The starting design was a nanobody modelled with all three CDR loops against its target, an AMP-binding enzyme C-terminal domain-containing protein from Actinomycetota. Every structure and every effect on binding here was computed, not measured. Numbering runs sequentially along each chain, not by an antibody scheme.

Target: MYIRGGYNVYPIEVENHLGQHELVDRVAVTGSAAPVLGEIGVAFVVPADAANPPTLEQLRAWCNERLASYKAPDALVLLDELPLTAMSKIDKRALAPAAAEAEKAWER

Starting nanobody: EVQLVESGGGLVQAGGSLGLSCSASGLIFSLYIMGWYRQAPGKQREFVARIWPGGTTVYADTVKGRFTISRDNAKNTVYLQMNSLKPEDTAVYYCSSFLVPDIDYWGQGTLVTVSS

This is the structural model for those sequences.
Amino acid sequence: MYIRGGYNVYPIEVENHLGQHELVDRVAVTGSAAPVLGEIGVAFVVPADAANPPTLEQLRAWCNERLASYKAPDALVLLDELPLTAMSKIDKRALAPAAAEAEKAWER
Amino acid sequence: EVQLVESGGGLVQAGGSLGLSCSASGLIFSLYIMGWYRQAPGKQREFVARIWPGGTTVYADTVKGRFTISRDNAKNTVYLQMNSLKPEDTAVYYCSSFLVPDIDYWGQGTLVTVSS
């Protein structure tokens, strides 16, 4: 869970919805500290086709179809693989440096 | 400040080979998608090759089988090995990087001239 502008956002809800998009193979969502909002949502996406990755606009529109607007991710990071723990689960701690870079780029 | 610096450009005869490199600073290199683009005189900049953080590569159809992109994360450097060069490959070659779509960093470019 992260808090965006006073709203609770649950990453698993956003991940489950984003994972249904035809351009998305794998996804992880995390909060990143940001001015004003407190936290922003960062979506880490492995595209279904590396030659045709999704845009942030496409993914936000997809979220807005079924989720409240504040739940749509604020930034998108494209990867060809997600980091895994020894238990073969997504290692969200390993994503923290990329989340921070995405937040700096989002502020621009 | 992010800086991308290309090197290795020059004059080469058709059928020859040339290797380009791009040194990156001011970013966490291992997180970025790195790429090469080129712009011939009077033409728009066009995609050449891209390498993802995990090593996945994508090539333009016009260069497949002749060009190889690679990266060395320890040296913050991306490379483009160009073989079987043709006069049509003459262009300024630009290194690029991005982590977030629509926010790109670019080098100043290095000139490659392929004579017939």
């Amino acid at each position: 869970m992260y808090i965006r502008g006073g709203y609770n956002v649950y990453p698993i809800e956003v991940e489950n919805h984003l994972g249904q998009h035809e351009l998305v193979d794998r996804v992880a969502v995390t909060g990143s500290a940001a001015p004003v909002l407190g936290e922003i949502g960062v979506a880490f996406v492995v595209p279904a086709d590396a030659a045709n990755p999704p845009t942030l606009e496409q993914l936000r529109a997809w979220c807005n179809e079924r989720l409240a607007s504040y739940k749509a991710p604020d930034a998108l990071v494209l990867l060809d693989e997600l980091p895994l723990t020894a238990m073969s689960k997504i290692d969200k701690r390993a994503l923290a440096p990329a989340a921070a870079e995405a937040e700096k780029a989002w502020e621009r | 400040e992010v800086q991308l610096v290309e090197s290795g450009g020059g004059l080469v005869q058709a059928g020859g080979s040339l290797g380009l490199s791009c040194s990156a600073s001011g970013l966490i290199f291992s997180l970025y998608i790195m790429g090469w683009y080129r712009q011939a005189p009077g033409k728009q900049r066009e995609f050449v090759a891209r390498i993802w953080p995990g090593g996945t590569t994508v090539y333009a159809d016009t260069v497949k089988g002749r060009f190889t992109i690679s990266r060395d994360n320890a040296k913050n450097t991306v490379y483009l090995q160009m073989n079987s060069l043709k006069p049509e490959d003459t262009a300024v070659y630009y290194c690029s990087s991005f982590l977030v779509p629509d926010i790109d960093y670019w080098g100043q470019g290095t000139l490659v001239t392929v004579s017939s």

CDR1 lay against a target helix bearing P97, A98 and E101. CDR2 gathered around the target's loop residue D80. CDR3 reached across the target's strand from L76 to L78 and the neighbouring helix, out to R108. Each round changed the parent sequence, the best nanobody so far.

In round one, G54Y/L99W was predicted to weaken binding sharply. In CDR2, G54 had made a backbone hydrogen bond to the target's D80, while L99 in CDR3 sat against the target's V77 and E101. The variant had no reliable placement, and either large ring may have been too bulky.

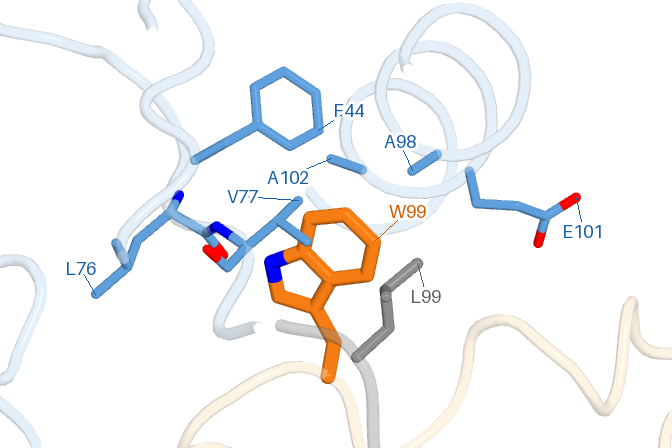
L99W overlaid on the parent's pose near target V77, A98 and E101, with the old side chain gray, the new one orange and the target blue. Only one of the repeated predictions is pictured each time, with dashes for its possible hydrogen bonds; the description keeps to bonds found in a majority of the models.

With V58Y/L99V, the binder was expected to grip the target far worse. V58 in CDR2 had rested on the target's A50 and A51. Enlarging it while shortening residue 99 left the pose uncertain, so neither change could be singled out.

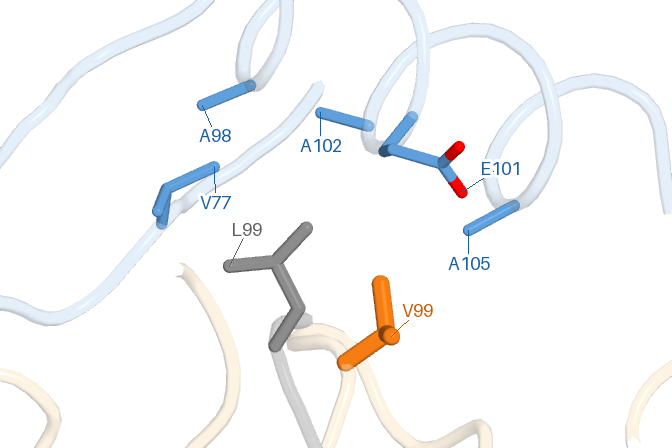
L99V near target V77, A98 and E101.

Per the model, V100E/P101Y, both in CDR3, probably lowered affinity. Residue 100 moved from the target's A102 and A105 to L76, and residue 101 left L76 and L78 to merely graze the target's T55. Despite a new backbone bond from the binder's L99 to L78, a charge and a large ring apparently suited this nonpolar patch poorly.

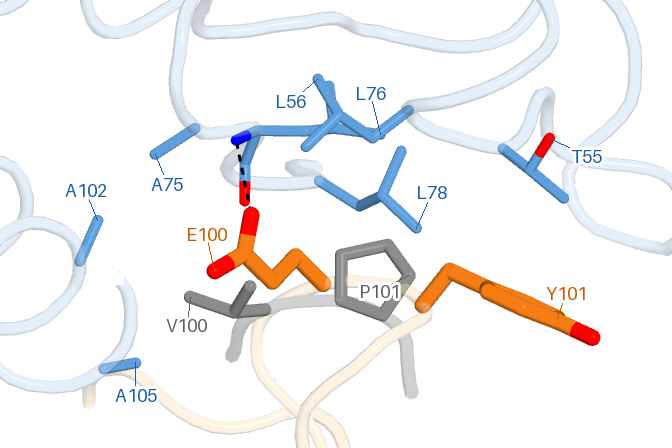
V100E/P101Y among target T55, L76, L78, A102 and A105.

P101V alone was predicted to improve binding, and it was carried forward. Valine kept proline's contacts with the target's L76 and L78 and added a backbone-to-backbone hydrogen bond with L76. Proline has no amide hydrogen to donate, so supplying one beside a strand plausibly explained the gain. In CDR1, I28 and Y32 also engaged the target's E101 more closely.

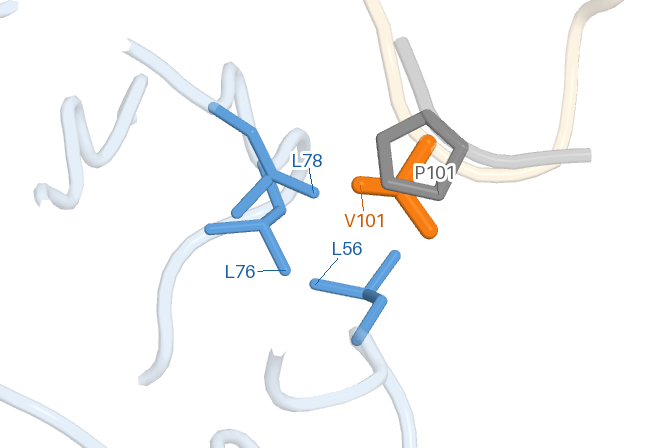
P101V beside target L76 and L78.

With L99I/I103N, the modelled grip tightened again, and both changes joined the parent sequence. I99 touched the same target residues as leucine had. Residue 103 traded nonpolar contact with the target's A105 for a hydrogen bond to its backbone, and also bonded to R108 through backbone. Asparagine can suit a helix end, but the credit could not be divided.

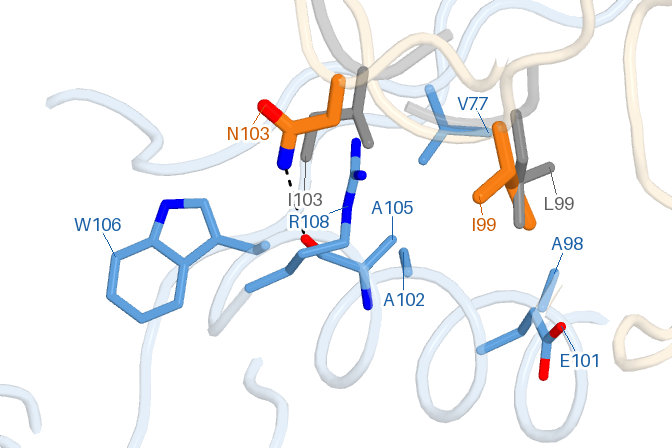
L99I/I103N near target V77, E101, A105 and R108.

The model suggested that L31V/V100P greatly lowered affinity. In the parent, L31 of CDR1 lay on the target's A98 and E101, and V100 on its A75 and A102. No dependable pose emerged, perhaps because valine fell short or proline constrained CDR3.

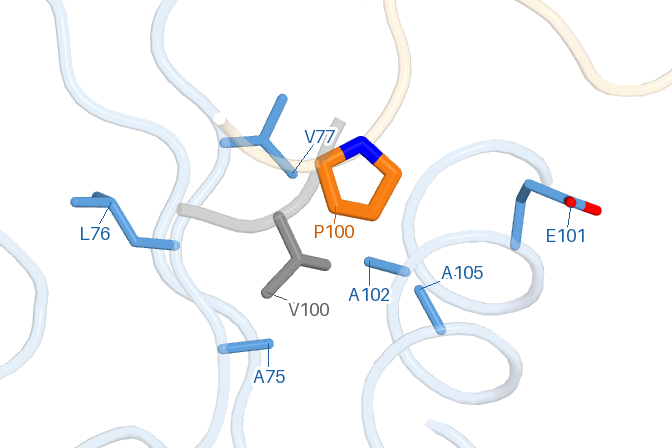
V100P near target A75 and A102.

N103G/Y105P was predicted to weaken binding severely. The binder's N103 and Y105 had both hydrogen-bonded to the target's R108, and the variant could not be placed with confidence. Putting flexible glycine and rigid proline so close together may have reshaped CDR3.

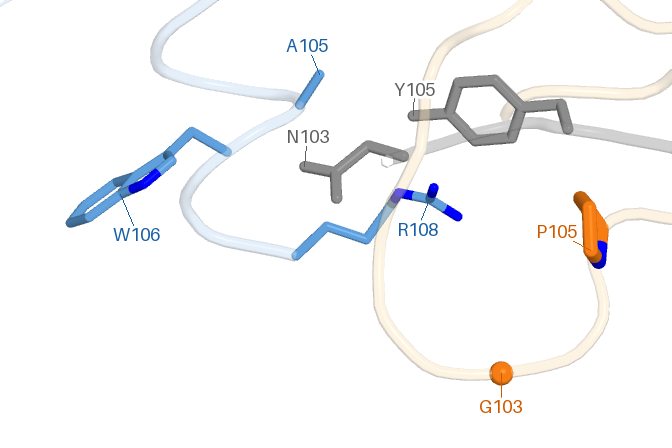
N103G/Y105P overlaid on the parent's pose near target A105 and R108.

With I33Q, the binder was expected to grip about the same, so the parent stood. This CDR1 residue exchanged nonpolar contact with the target's L78 for a hydrogen bond to its backbone. Meanwhile the binder's N103 lost its bond to the target's A105, and the effects may have cancelled.

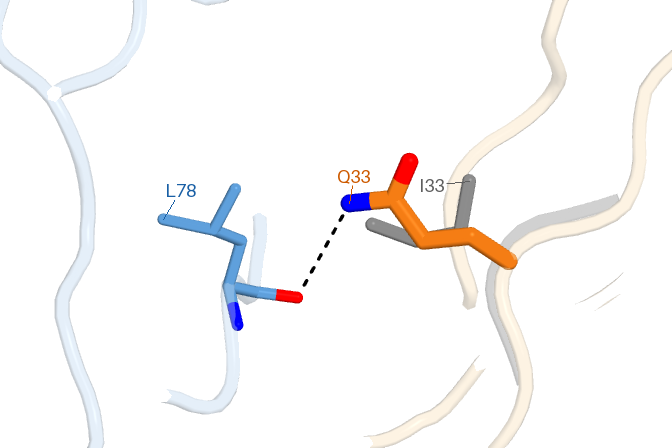
I33Q beside target L78.

Per the model, N103L/D104G probably cut affinity steeply. Leucine leaned on the target's A105, but the hydrogen bonds from both positions, including those to R108, disappeared. CDR1 also lost some of its hold on the target's E101, hinting at a disturbance beyond CDR3.

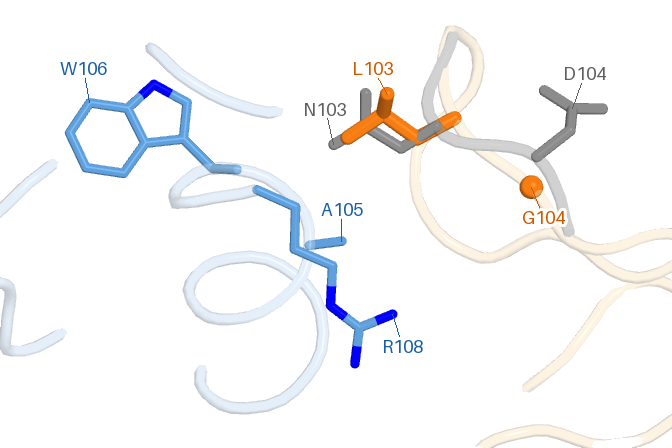
N103L/D104G near target A105 and R108.

V100R/D102S was computed to weaken binding heavily, with no trustworthy pose. The binder's D102 had only brushed the target's L56, whereas V100 nestled against two target alanines. A long, charged arginine there was the likelier culprit, though it was not tested alone.

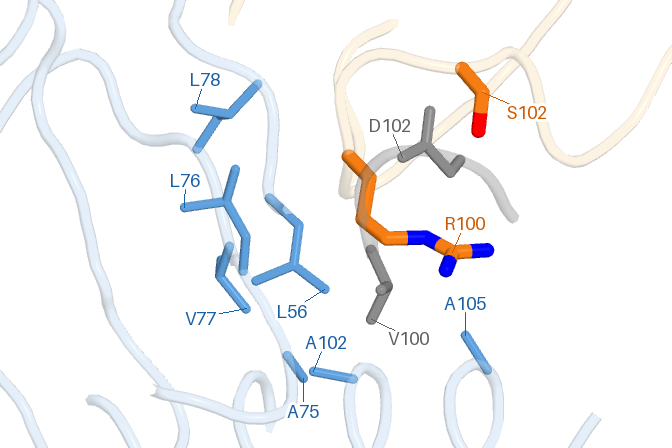
V100R/D102S near target L56, A75 and A102.

With G54S/T56S, the predicted grip was far worse. Both serines hydrogen-bonded to the target's D80, but the backbone bonds to it from binder positions 54, 55 and 56 all vanished. D80 seemed to need a particular CDR2 shape, for which hydroxyl groups were no substitute.

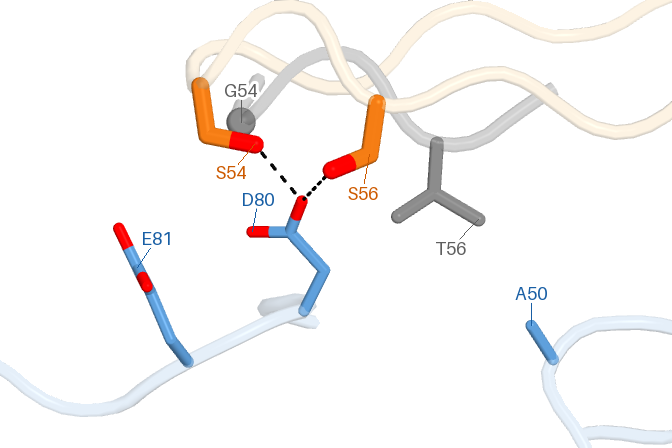
G54S/T56S near target D80 and E81.

According to the model, I99N lowered affinity drastically and left the pose unresolved. This single change put a polar amide where isoleucine had met the target's V77 and E101. The space between strand and helix apparently needed a hydrophobic side chain.

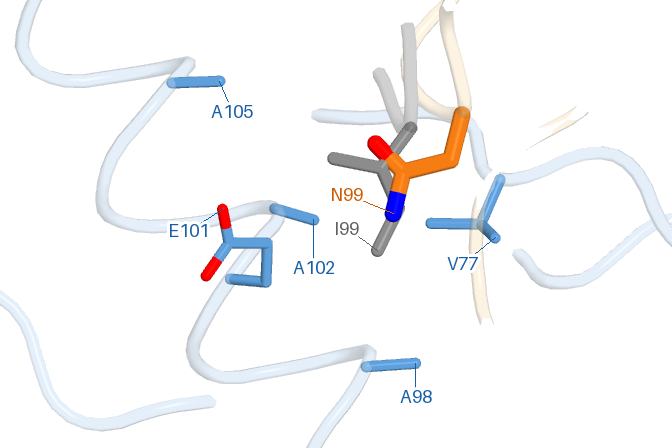
I99N near target V77, E101 and A102.

L31D/G55A was predicted to weaken binding greatly, again without a reliable placement. G55 had made a backbone bond to the target's D80, and L31 had touched the target's E101. Aspartate beside that glutamate could have been repelled, although the alanine may also have contributed.

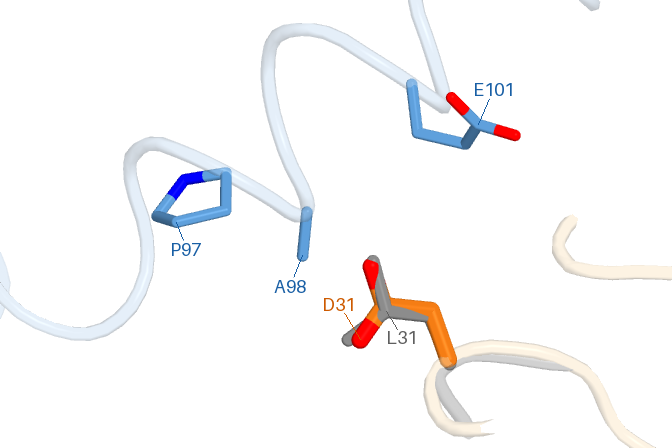
L31D overlaid on the parent's pose near target P97, A98 and E101.

With G55S/Y105I, the modelled grip stayed about the same, and neither change was kept. S55 preserved the backbone bond to the target's D80, while isoleucine gave up tyrosine's contacts with R108. Neither that glycine nor that tyrosine appeared essential.

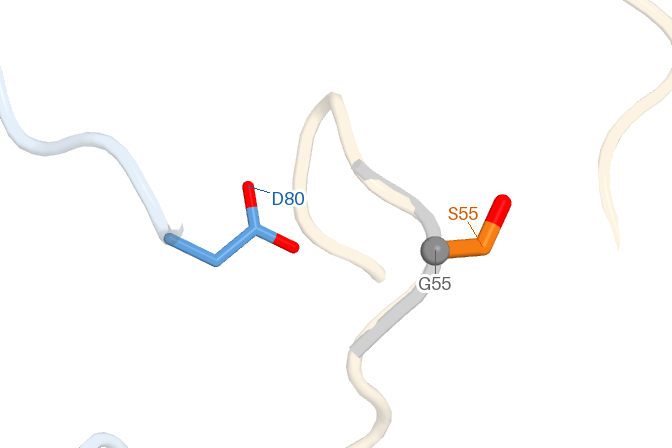
G55S beside target D80.

Per the model, G55N/I99L probably reduced affinity. N55 still bonded to the target's D80, and leucine added contact with its A98 and a backbone bond with L78. However, the binder's I28 and Y32 lost contacts with the target's E101. Isoleucine may have seated CDR1 better, but the two changes were not separated.

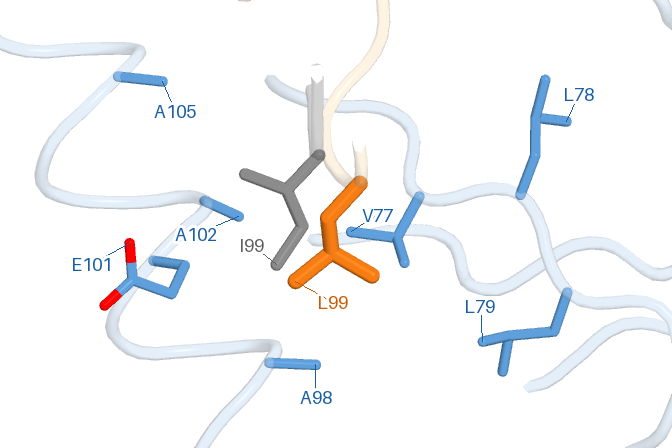
I99L among target V77, L78, A98 and E101.

I33Q/W52Y was predicted to strengthen binding and became the parent sequence. Q33 again bonded to the backbone of the target's L78. In CDR2, tyrosine kept tryptophan's contacts with the target's P47, A50, L78, L79 and D80, and added a hydrogen bond to the A50 backbone. Since I33Q alone had been neutral, W52Y probably drove the gain, possibly with help from glutamine.

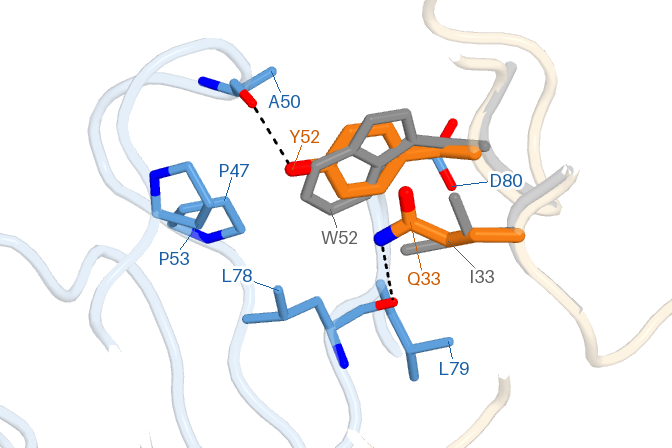
I33Q/W52Y among target P47, A50, L78, L79 and D80.

With L31N/T56S, the binder was expected to hold on far worse, and its position became uncertain. L31 had covered the target's A98 and E101, and T56 had both touched and bonded to D80. Each position had figured in earlier large losses, always with a partner, so either could have been responsible.

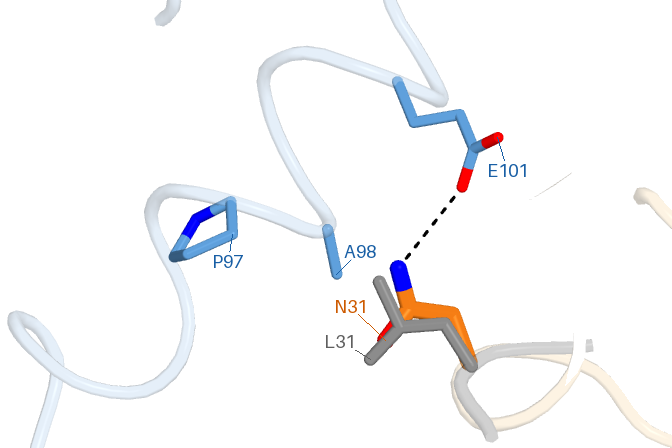
L31N near target P97, A98 and E101.

The model indicated that Y32K/G54R probably lowered affinity. K32 replaced tyrosine's hydrogen bond and snug contact with a salt bridge to the target's E101. R54 kept the backbone bond to D80 and added a salt bridge to the target's E81. Yet the binder's L31 came off the helix and Q33 lost its bond to the target's L78, losses that exposed charge pairs apparently could not repay.

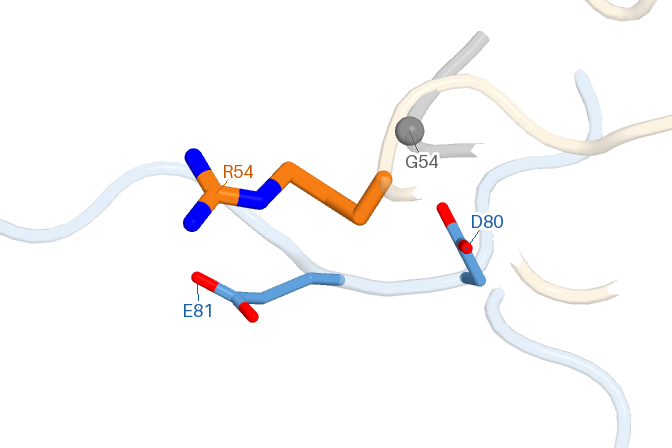
G54R near target D80 and E81.

The best design overall therefore carried I33Q/W52Y/L99I/P101V/I103N. It was predicted to bind far better than the start, with a confidently modelled interface.

Final nanobody: EVQLVESGGGLVQAGGSLGLSCSASGLIFSLYQMGWYRQAPGKQREFVARIYPGGTTVYADTVKGRFTISRDNAKNTVYLQMNSLKPEDTAVYYCSSFIVVDNDYWGQGTLVTVSS

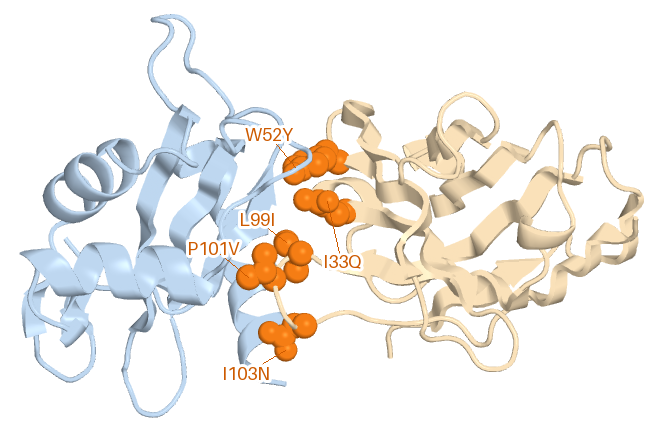
The final complex, target pale blue and binder pale orange, with side chains that differ from the start as orange spheres.

For this target, the predictions favored keeping nonpolar contacts while adding hydrogen bonds to its backbone. In CDR3, that meant a medium-sized hydrophobe such as isoleucine at 99, valine at 100, and a valine at 101 whose backbone could pair with the target's L76. Asparagine at 103 came with a predicted gain, though its bonds did not persist in the final model, and Y105 seemed replaceable.

In CDR2, they favored tyrosine at 52, and G54, G55 and T56 offering their backbone to the target's D80, with serine tolerated at 55. In CDR1, they favored I28, L31 and Y32 around the target's E101, with glutamine acceptable at 33. They argued most directly against asparagine at 99. Less certainly, because those changes came in pairs, they also argued against charge at 100, replacing L31 or G54, new prolines in CDR3, and trading close fit for salt bridges.